The target was a putative redox protein from bacteria. Its site was a mostly helical surface where lysine and arginine side chains lay among hydrophobic and small polar ones.

Target sequence: MKATIDWSGNASFKATSGSGHSVQMDGPPDHGGNNLGPRPMEMLLMGLGGCSSFDVMSILQKSRQDVTDCRAELEAERADAVPSVFTRIHLHFIVTGNNLKENLVKRAVSLSAEKYCSASIMLEKAGVEISHSYEIHEPA

Starting design, a helical minibinder of 87 residues: SERARRLAQFLKEARVFFREKFREERDEEGRDKIKEFLELVDIYLDEMDELSTDIDLNIVIDMLEYLVDSMNEEERETFYRLKKEVQ

The predicted pose of the binder on its target:
Amino acid sequence: MKATIDWSGNASFKATSGSGHSVQMDGPPDHGGNNLGPRPMEMLLMGLGGCSSFDVMSILQKSRQDVTDCRAELEAERADAVPSVFTRIHLHFIVTGNNLKENLVKRAVSLSAEKYCSASIMLEKAGVEISHSYEIHEPA
Amino acid sequence: SERARRLAQFLKEARVFFREKFREERDEEGRDKIKEFLELVDIYLDEMDELSTDIDLNIVIDMLEYLVDSMNEEERETFYRLKKEVQ
């Protein structure tokens, strides 16, 4: 897995993945940025949310759960220090589908966050407190 | 794969045992737990061709384990004995 990060001036950076896709990162205005893209630490949160959601969806679909939508809402706390590392991250999954079995949804979320999501496991080994929750909705 | 075949055999053996336990169980809540387990076993047996990676096979076991952990001691012990044979 490879990535290239090119400085674009000020606090702005263009990140290009080995798979050929780009994301513009930027800093906040009060730290020399123009708020034109996610912060570097926000990219880590976005990666965690994507990694864990992929596992949740895969588990539920392979268990024949009729999932129609999955949303992950992440909240993170950072140390009041330099460097300001993540100390806690909570993942809240909103799973929408027809006749979903709650025990299976609950287990899929816990298995993703605690065992199978590579990003979650890596952060937890680094000392980040990872917690999770879920809610189930019927589609409209 | 050899591991997929062993998992399929495990699921079939677990199904035989838990079908017998379902027939014996008189408590409605206990019957519901066994029924949920058996339904999931049937799903995974039907989906075996789609469960192609070691990660998929581990997930099958972990999902069933969660349901069994709320069951009685005999049912838990039998599940874990059969699980050992899958490796």

All structures and binding outcomes here were computational predictions, and none came from an assay.

The starting binder met the site mainly with its second and third helices. Helix 2 lay against target Ser63, Arg64 and Leu104 and reached Lys101 and Asn103. Helix 3 covered target Ile59, Leu111 and Tyr116, along with Lys62, Arg107 and Lys115. Each mutant was made from the incumbent, meaning the best design up to that point, and ranked against it.

Glu75→Lys reversed a charge on binder helix 4, where the glutamate had no steady contact with the target. Versus the incumbent, the mutant was predicted to bind far worse, and it was dropped. It could not be placed on the target with confidence, and the contacts did not explain so large an effect.

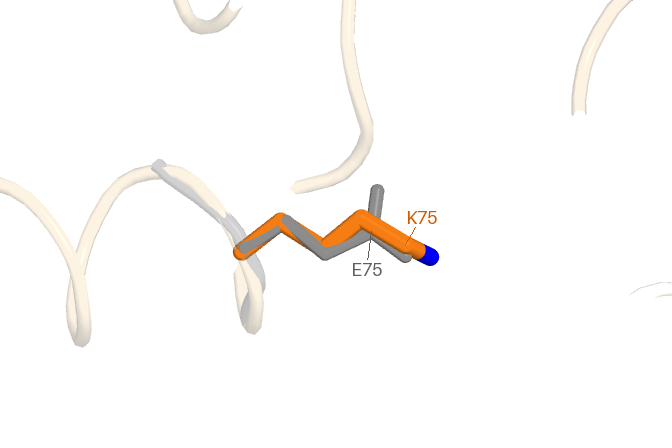
Glu75→Lys laid onto the incumbent's pose, with the old side chain in gray and the new in orange; target residues, blue in close-ups, were too distant to draw. Here and below, any dashes link polar atoms that lie close in one sampled model; a bond that most other predictions lack is treated as absent in the text.

Asp62→Leu changed a helix 3 residue that formed a salt bridge with target Lys115, lay against Leu111, and made a hydrogen bond to Tyr116 and a backbone hydrogen bond with Arg107. Of the two designs, the better predicted binder was the incumbent. The mutant had no reliable bound model, probably because leucine could neither pair with the lysine nor accept the tyrosine's hydrogen bond.

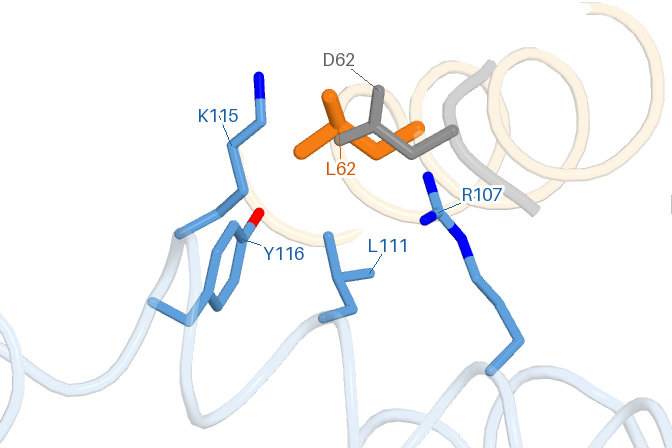
Asp62→Leu with target Arg107, Leu111, Lys115 and Tyr116.

Leu40→Arg replaced a helix 2 side chain that rested on target Ser63 and Leu104. In the prediction, this mutant looked like a much worse binder than the incumbent and was discarded. No clear binding mode emerged. A likely cause was the exchange of hydrophobic packing for a long, positive side chain facing an already basic surface.

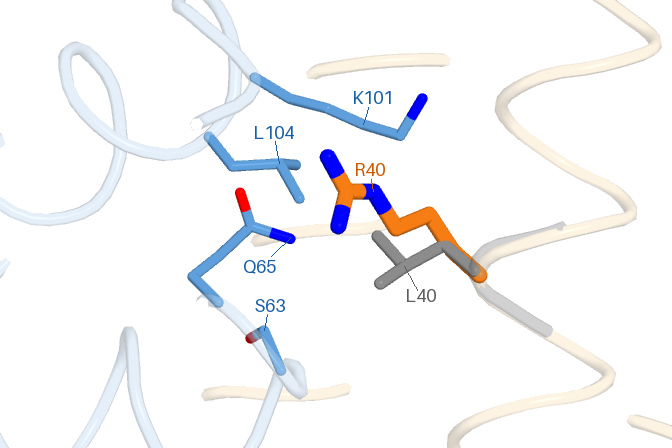
Leu40→Arg laid onto the incumbent's pose, with target Ser63, Gln65, Lys101 and Leu104.

Asp62→Glu lengthened the binder's acid beside target Arg107, Leu111, Lys115 and Tyr116. Once it was introduced, the modelled interaction stayed about as strong, and the incumbent remained. Glutamate kept the Lys115 salt bridge, the Tyr116 hydrogen bond and the Leu111 contact. It traded the backbone bond with Arg107 for a salt bridge and leaned on Tyr116, which binder Asn58 no longer touched. Taken with the leucine mutant, this suggested that the carboxylate mattered more than its exact reach.

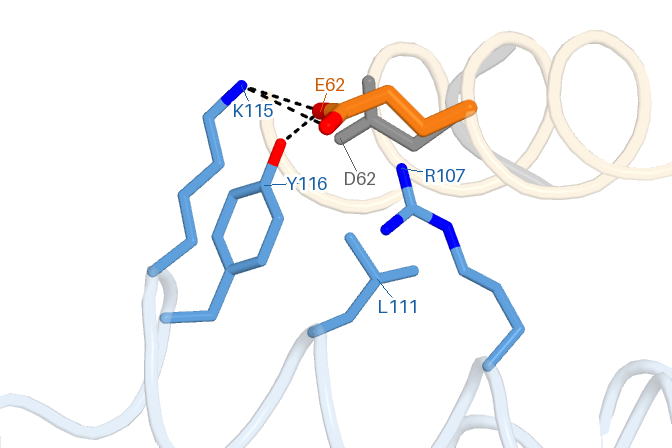
Asp62→Glu with target Arg107, Leu111, Lys115 and Tyr116.

Glu39→Arg and Leu51→Ile came together. Glu39 on helix 2 had formed a salt bridge with target Lys101, and Leu51 in the following loop had touched target Lys62. Against the incumbent, the pair was computed to bind far worse, and neither was kept. The binder's placement became uncertain. Repulsion between the new arginine and Lys101 was plausible, but the substitutions were not tested apart.

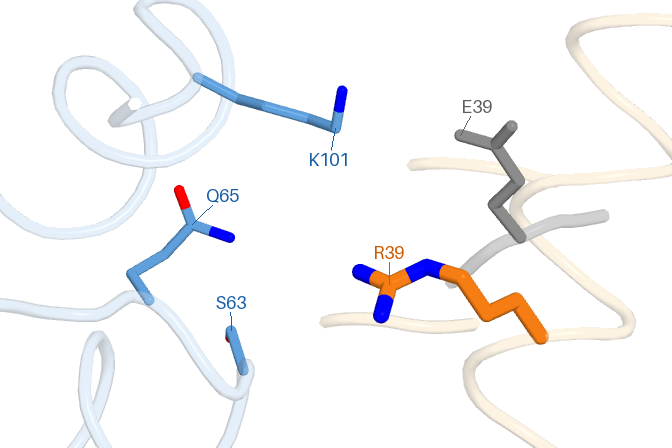
Glu39→Arg with target Ser63, Gln65 and Lys101.

Tyr44→Asn altered a helix 2 residue that both lay against target Ser63 and hydrogen-bonded to it. Between mutant and incumbent, the prediction favored the incumbent. The mutant gave no dependable complex. Asparagine could still form hydrogen bonds, but it probably lacked the reach and broad packing surface of the aromatic side chain.

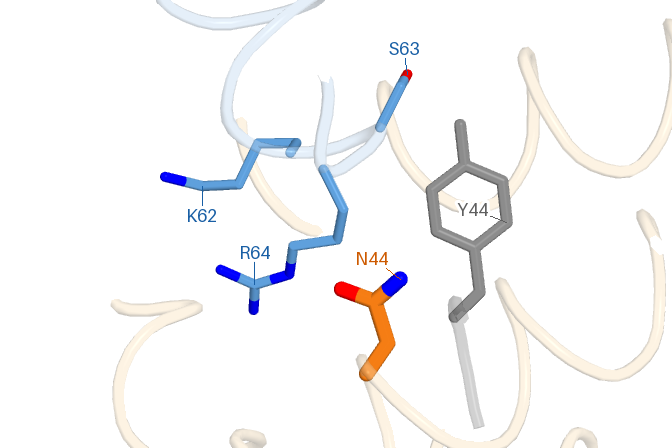
Tyr44→Asn with target Lys62, Ser63 and Arg64.

Ile43→Gln put an amide on helix 2 where isoleucine had sat against target Ser63 and Arg64. As modelled, the mutant looked like a far poorer binder than the incumbent and was set aside. It had no well-defined position on the target, perhaps because a flexible, polar side chain was costly to withdraw from water at this packing site.

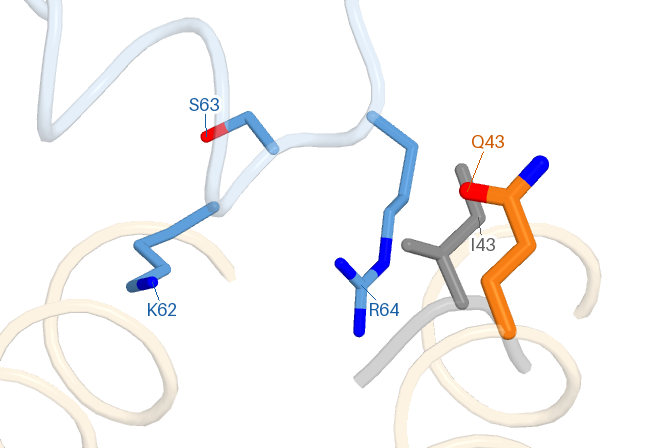
Ile43→Gln with target Lys62, Ser63 and Arg64.

Ile59→Val trimmed a binder residue on helix 3 that touched the target's own Ile59 and Tyr116. With valine in place, the predicted interaction was essentially unaltered, so the incumbent kept its isoleucine. Valine reached the same partners, suggesting that the extra carbon added little.

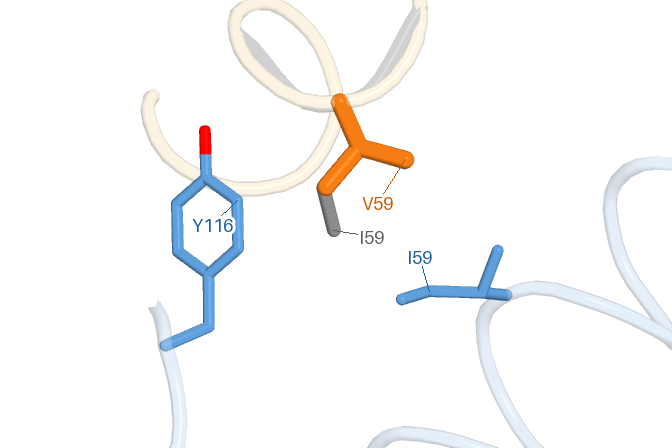
Binder Ile59→Val with target Ile59 and Tyr116.

Glu47→Asp shortened a helix 2 acid that lay along target Arg64 and formed a salt bridge with it. Versus the incumbent, the mutant was expected to bind about equally well and was not adopted. Aspartate held the salt bridge without the packing, while binder Asp46 lost its own bridge to Arg64. The precise arrangement of acids around this arginine seemed to matter little.

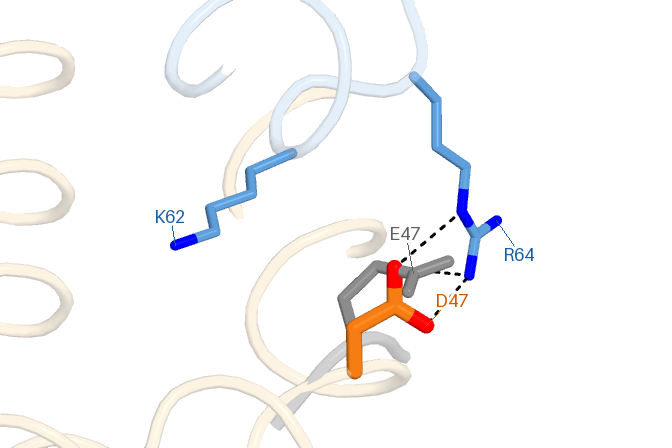
Glu47→Asp with target Lys62 and Arg64.

Ile43→Thr and Asp62→Pro changed both binding helices. The isoleucine had contacted target Ser63 and Arg64, and the aspartate target Arg107, Leu111, Lys115 and Tyr116. Of the two designs, the incumbent was by far the better predicted binder. No trustworthy pose was found for the mutant. Proline removed the carboxylate and could have distorted helix 3, while threonine made a packing position more polar, but their shares could not be separated.

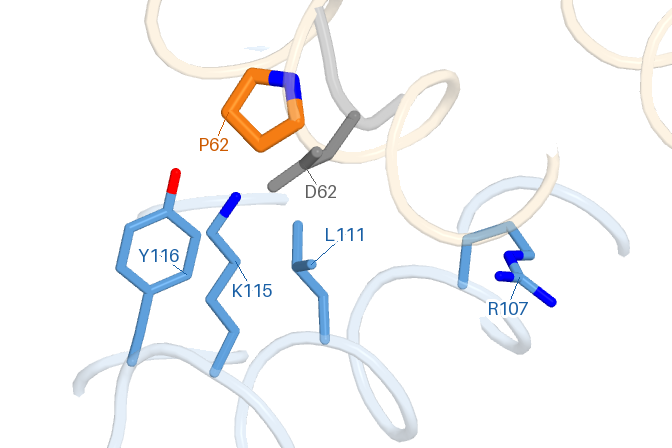
Asp62→Pro with target Arg107, Leu111, Lys115 and Tyr116.

Tyr66→Phe removed the hydroxyl from a helix 3 ring that rested on target Asn103 and Arg107. The mutant looked like a better binder in the prediction and became the incumbent. Phenylalanine retained those contacts and reached target Lys106, and neighboring binder Leu67 came onto target Leu104. Without a hydroxyl to keep solvated, the ring may have settled more easily against the hydrocarbon portions of the basic side chains.

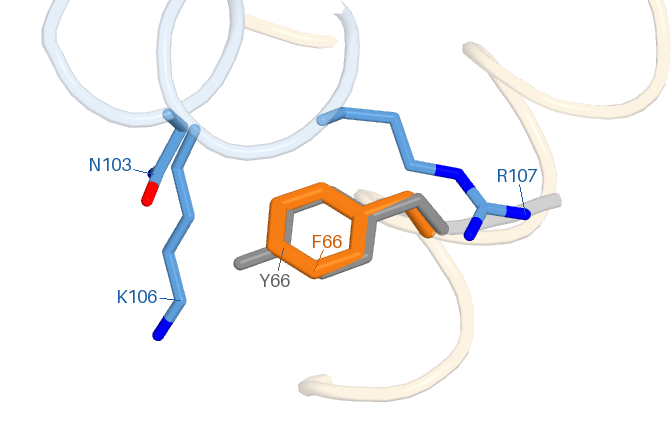
Tyr66→Phe with target Asn103, Lys106 and Arg107.

Glu36→Asp shortened the helix 2 residue that hydrogen-bonded to target Asn103. Once it was introduced, the computed interaction weakened, so glutamate stayed. Aspartate instead lay against target Lys101 and formed a salt bridge, and binder Glu39 regained its bridge to that lysine. Meanwhile binder Asp62 lost its backbone bond with target Arg107, and binder Phe66 left target Lys106. The added charge pairing apparently did not repay these losses and that of the Asn103 bond.

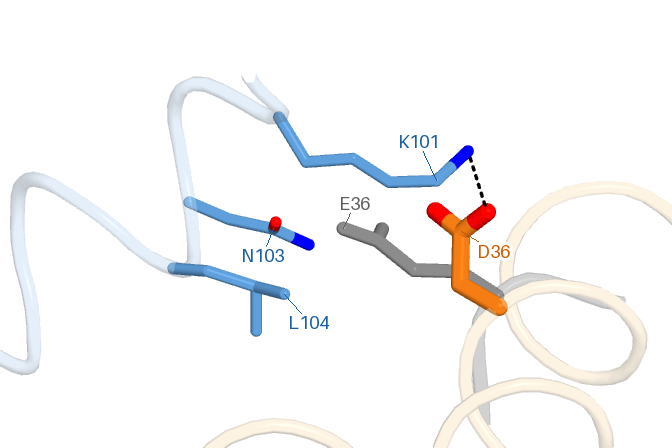
Glu36→Asp with target Lys101, Asn103 and Leu104.

Glu47→Ile exchanged the helix 2 acid paired with target Arg64 for a branched hydrocarbon. Relative to the incumbent, the mutant was predicted to bind better, and it was carried forward with Phe66. Isoleucine lay against target Lys62, and binder Asp46 now packed along Arg64. Binder Leu51 lost contact with Lys62, and Tyr44 lost its packing on target Ser63. Nonpolar contact with the lysine's stem seemed worth more than the salt bridge, perhaps because Asp46 could still attend to the arginine.

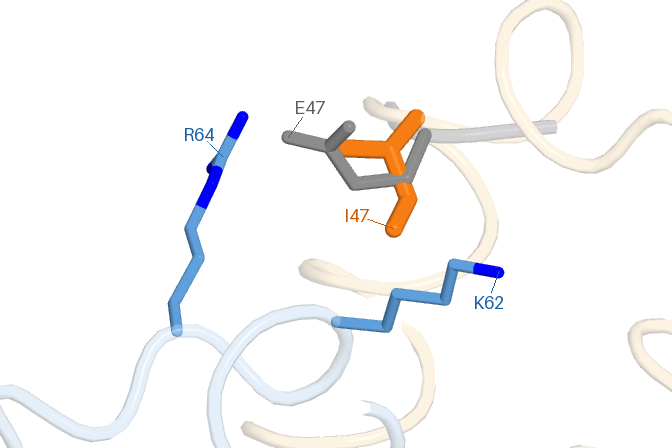
Glu47→Ile with target Lys62 and Arg64.

Ile43→Val was combined with Asp56→Gln. The isoleucine had rested on target Ser63 and Arg64, and the aspartate, on helix 3, had formed a salt bridge with target Lys62. Of mutant and incumbent, the better predicted binder was the mutant, which took over with both substitutions. Valine preserved the packing, whereas glutamine only grazed Lys62. The contacts did not account for the gain, and neither substitution could be credited alone.

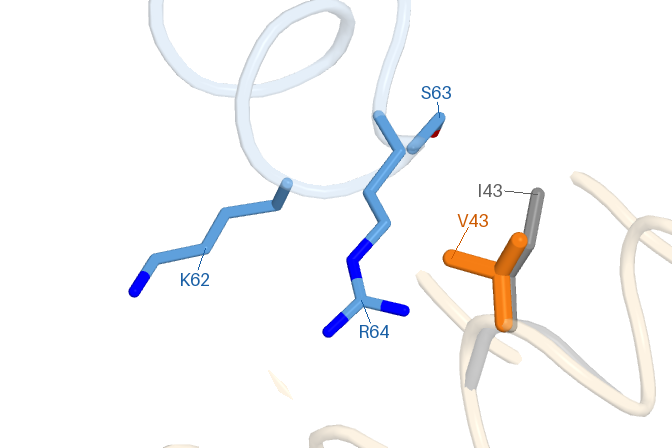
Ile43→Val with target Lys62, Ser63 and Arg64.

Glu39→Asp and Gln56→Leu changed binder residues that by then only brushed target Lys101 and Lys62, respectively. This mutant looked like a much worse binder than the incumbent in the computation and was rejected. Its bound arrangement was unresolved. Such marginal contacts offered no clear explanation, nor did they show which substitution was responsible.

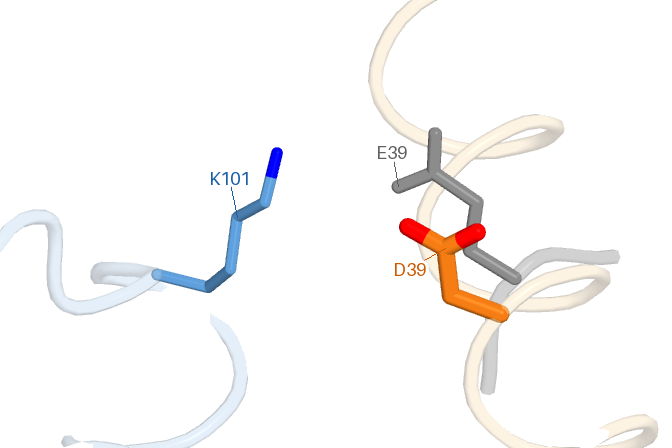
Glu39→Asp laid onto the incumbent's pose, with target Lys101.

Glu36→Ile placed a hydrophobic residue where the binder had hydrogen-bonded to target Asn103. With this substitution the predicted interaction weakened sharply, and the incumbent stood. Isoleucine made only a glancing contact with Asn103, and its side chain could not form the bond. Together with the aspartate mutant, this implied that the position needed both length and a polar tip.

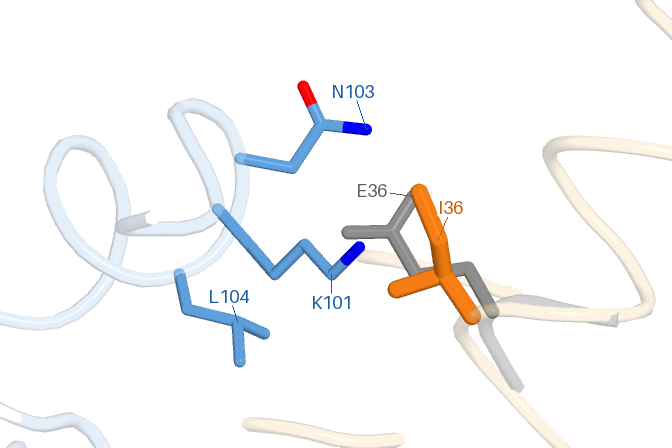
Glu36→Ile with target Lys101, Asn103 and Leu104.

Val43→Asp introduced a charge where helix 2 met target Ser63 and Arg64. Versus the incumbent, the mutant was modelled to bind far worse and was not retained. Aspartate instead touched target Lys101 and Leu104 and hydrogen-bonded to Asn103, while binder Asp46 stopped packing on target Arg64. The new partners pointed to a shifted binder. As with glutamine, the original spot seemed to accommodate a polar group poorly, even with an arginine nearby.

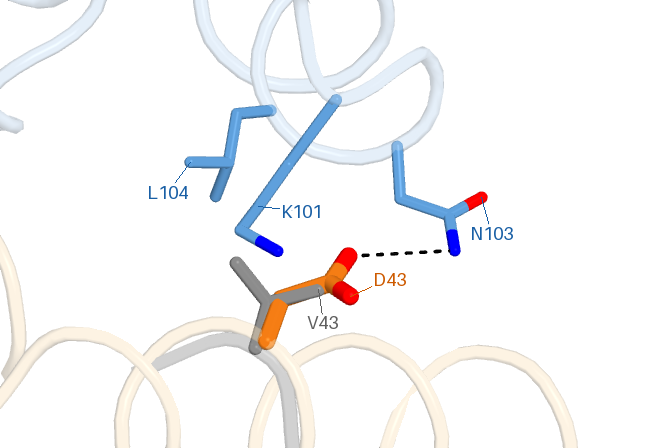
Val43→Asp, with the old binder laid onto the new pose, beside target Lys101, Asn103 and Leu104.

Phe66→Tyr returned the hydroxyl to the binder ring lying on target Asn103, Lys106 and Arg107. Of the two, the incumbent was predicted to be the better binder, and phenylalanine stayed. Tyrosine held Asn103 and Arg107 but lost Lys106. This mirrored the earlier exchange in a different background and supported a preference for the less polar ring.

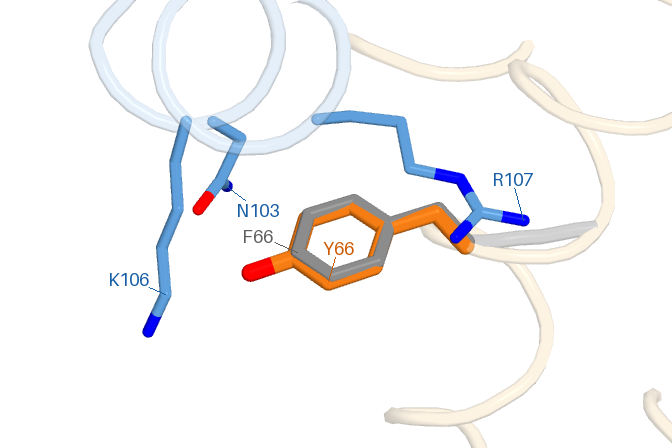
Phe66→Tyr with target Asn103, Lys106 and Arg107.

The best design of the series carried Ile43→Val, Glu47→Ile, Asp56→Gln and Tyr66→Phe. It was predicted to bind far better than the start, and its interface was modelled with confidence.

Final sequence: SERARRLAQFLKEARVFFREKFREERDEEGRDKIKEFLELVDVYLDIMDELSTDIQLNIVIDMLEFLVDSMNEEERETFYRLKKEVQ

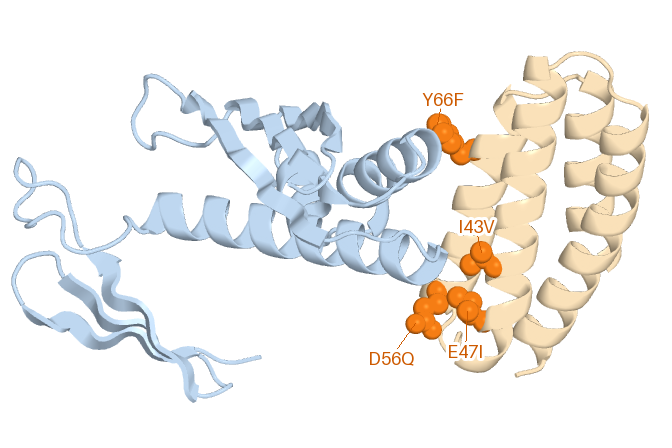
The final complex, with the target in pale blue, the binder in pale orange and the side chains that differed from the start as orange spheres.

Overall, the predictions favored a binder that covered this basic site with nonpolar side chains and placed acids selectively. On helix 2, that meant Leu40 against target Ser63 and Leu104, valine or isoleucine at position 43 against Ser63 and Arg64, and isoleucine at 47 against Lys62. Polar support came from the long Glu36 reaching target Asn103, Tyr44 bonding to Ser63, and Asp46, which was never varied, pairing with Arg64.

On helix 3, they favored isoleucine or valine at position 59 against target Ile59 and Tyr116, either acid at 62 for Lys115 and Tyr116, and phenylalanine over tyrosine at 66. Binder Ile55, Met63 and Leu67 completed the modelled hydrophobic face, although no alternatives were tried.

The predictions argued against arginine at binder position 40, polar or charged residues at 43, asparagine at 44, loss of the acid at 62, and a shorter or nonpolar residue at 36. They also counseled care at the margins, since lysine at 75 and the paired changes at 39 and 56 were very costly despite little or no prior contact with the target.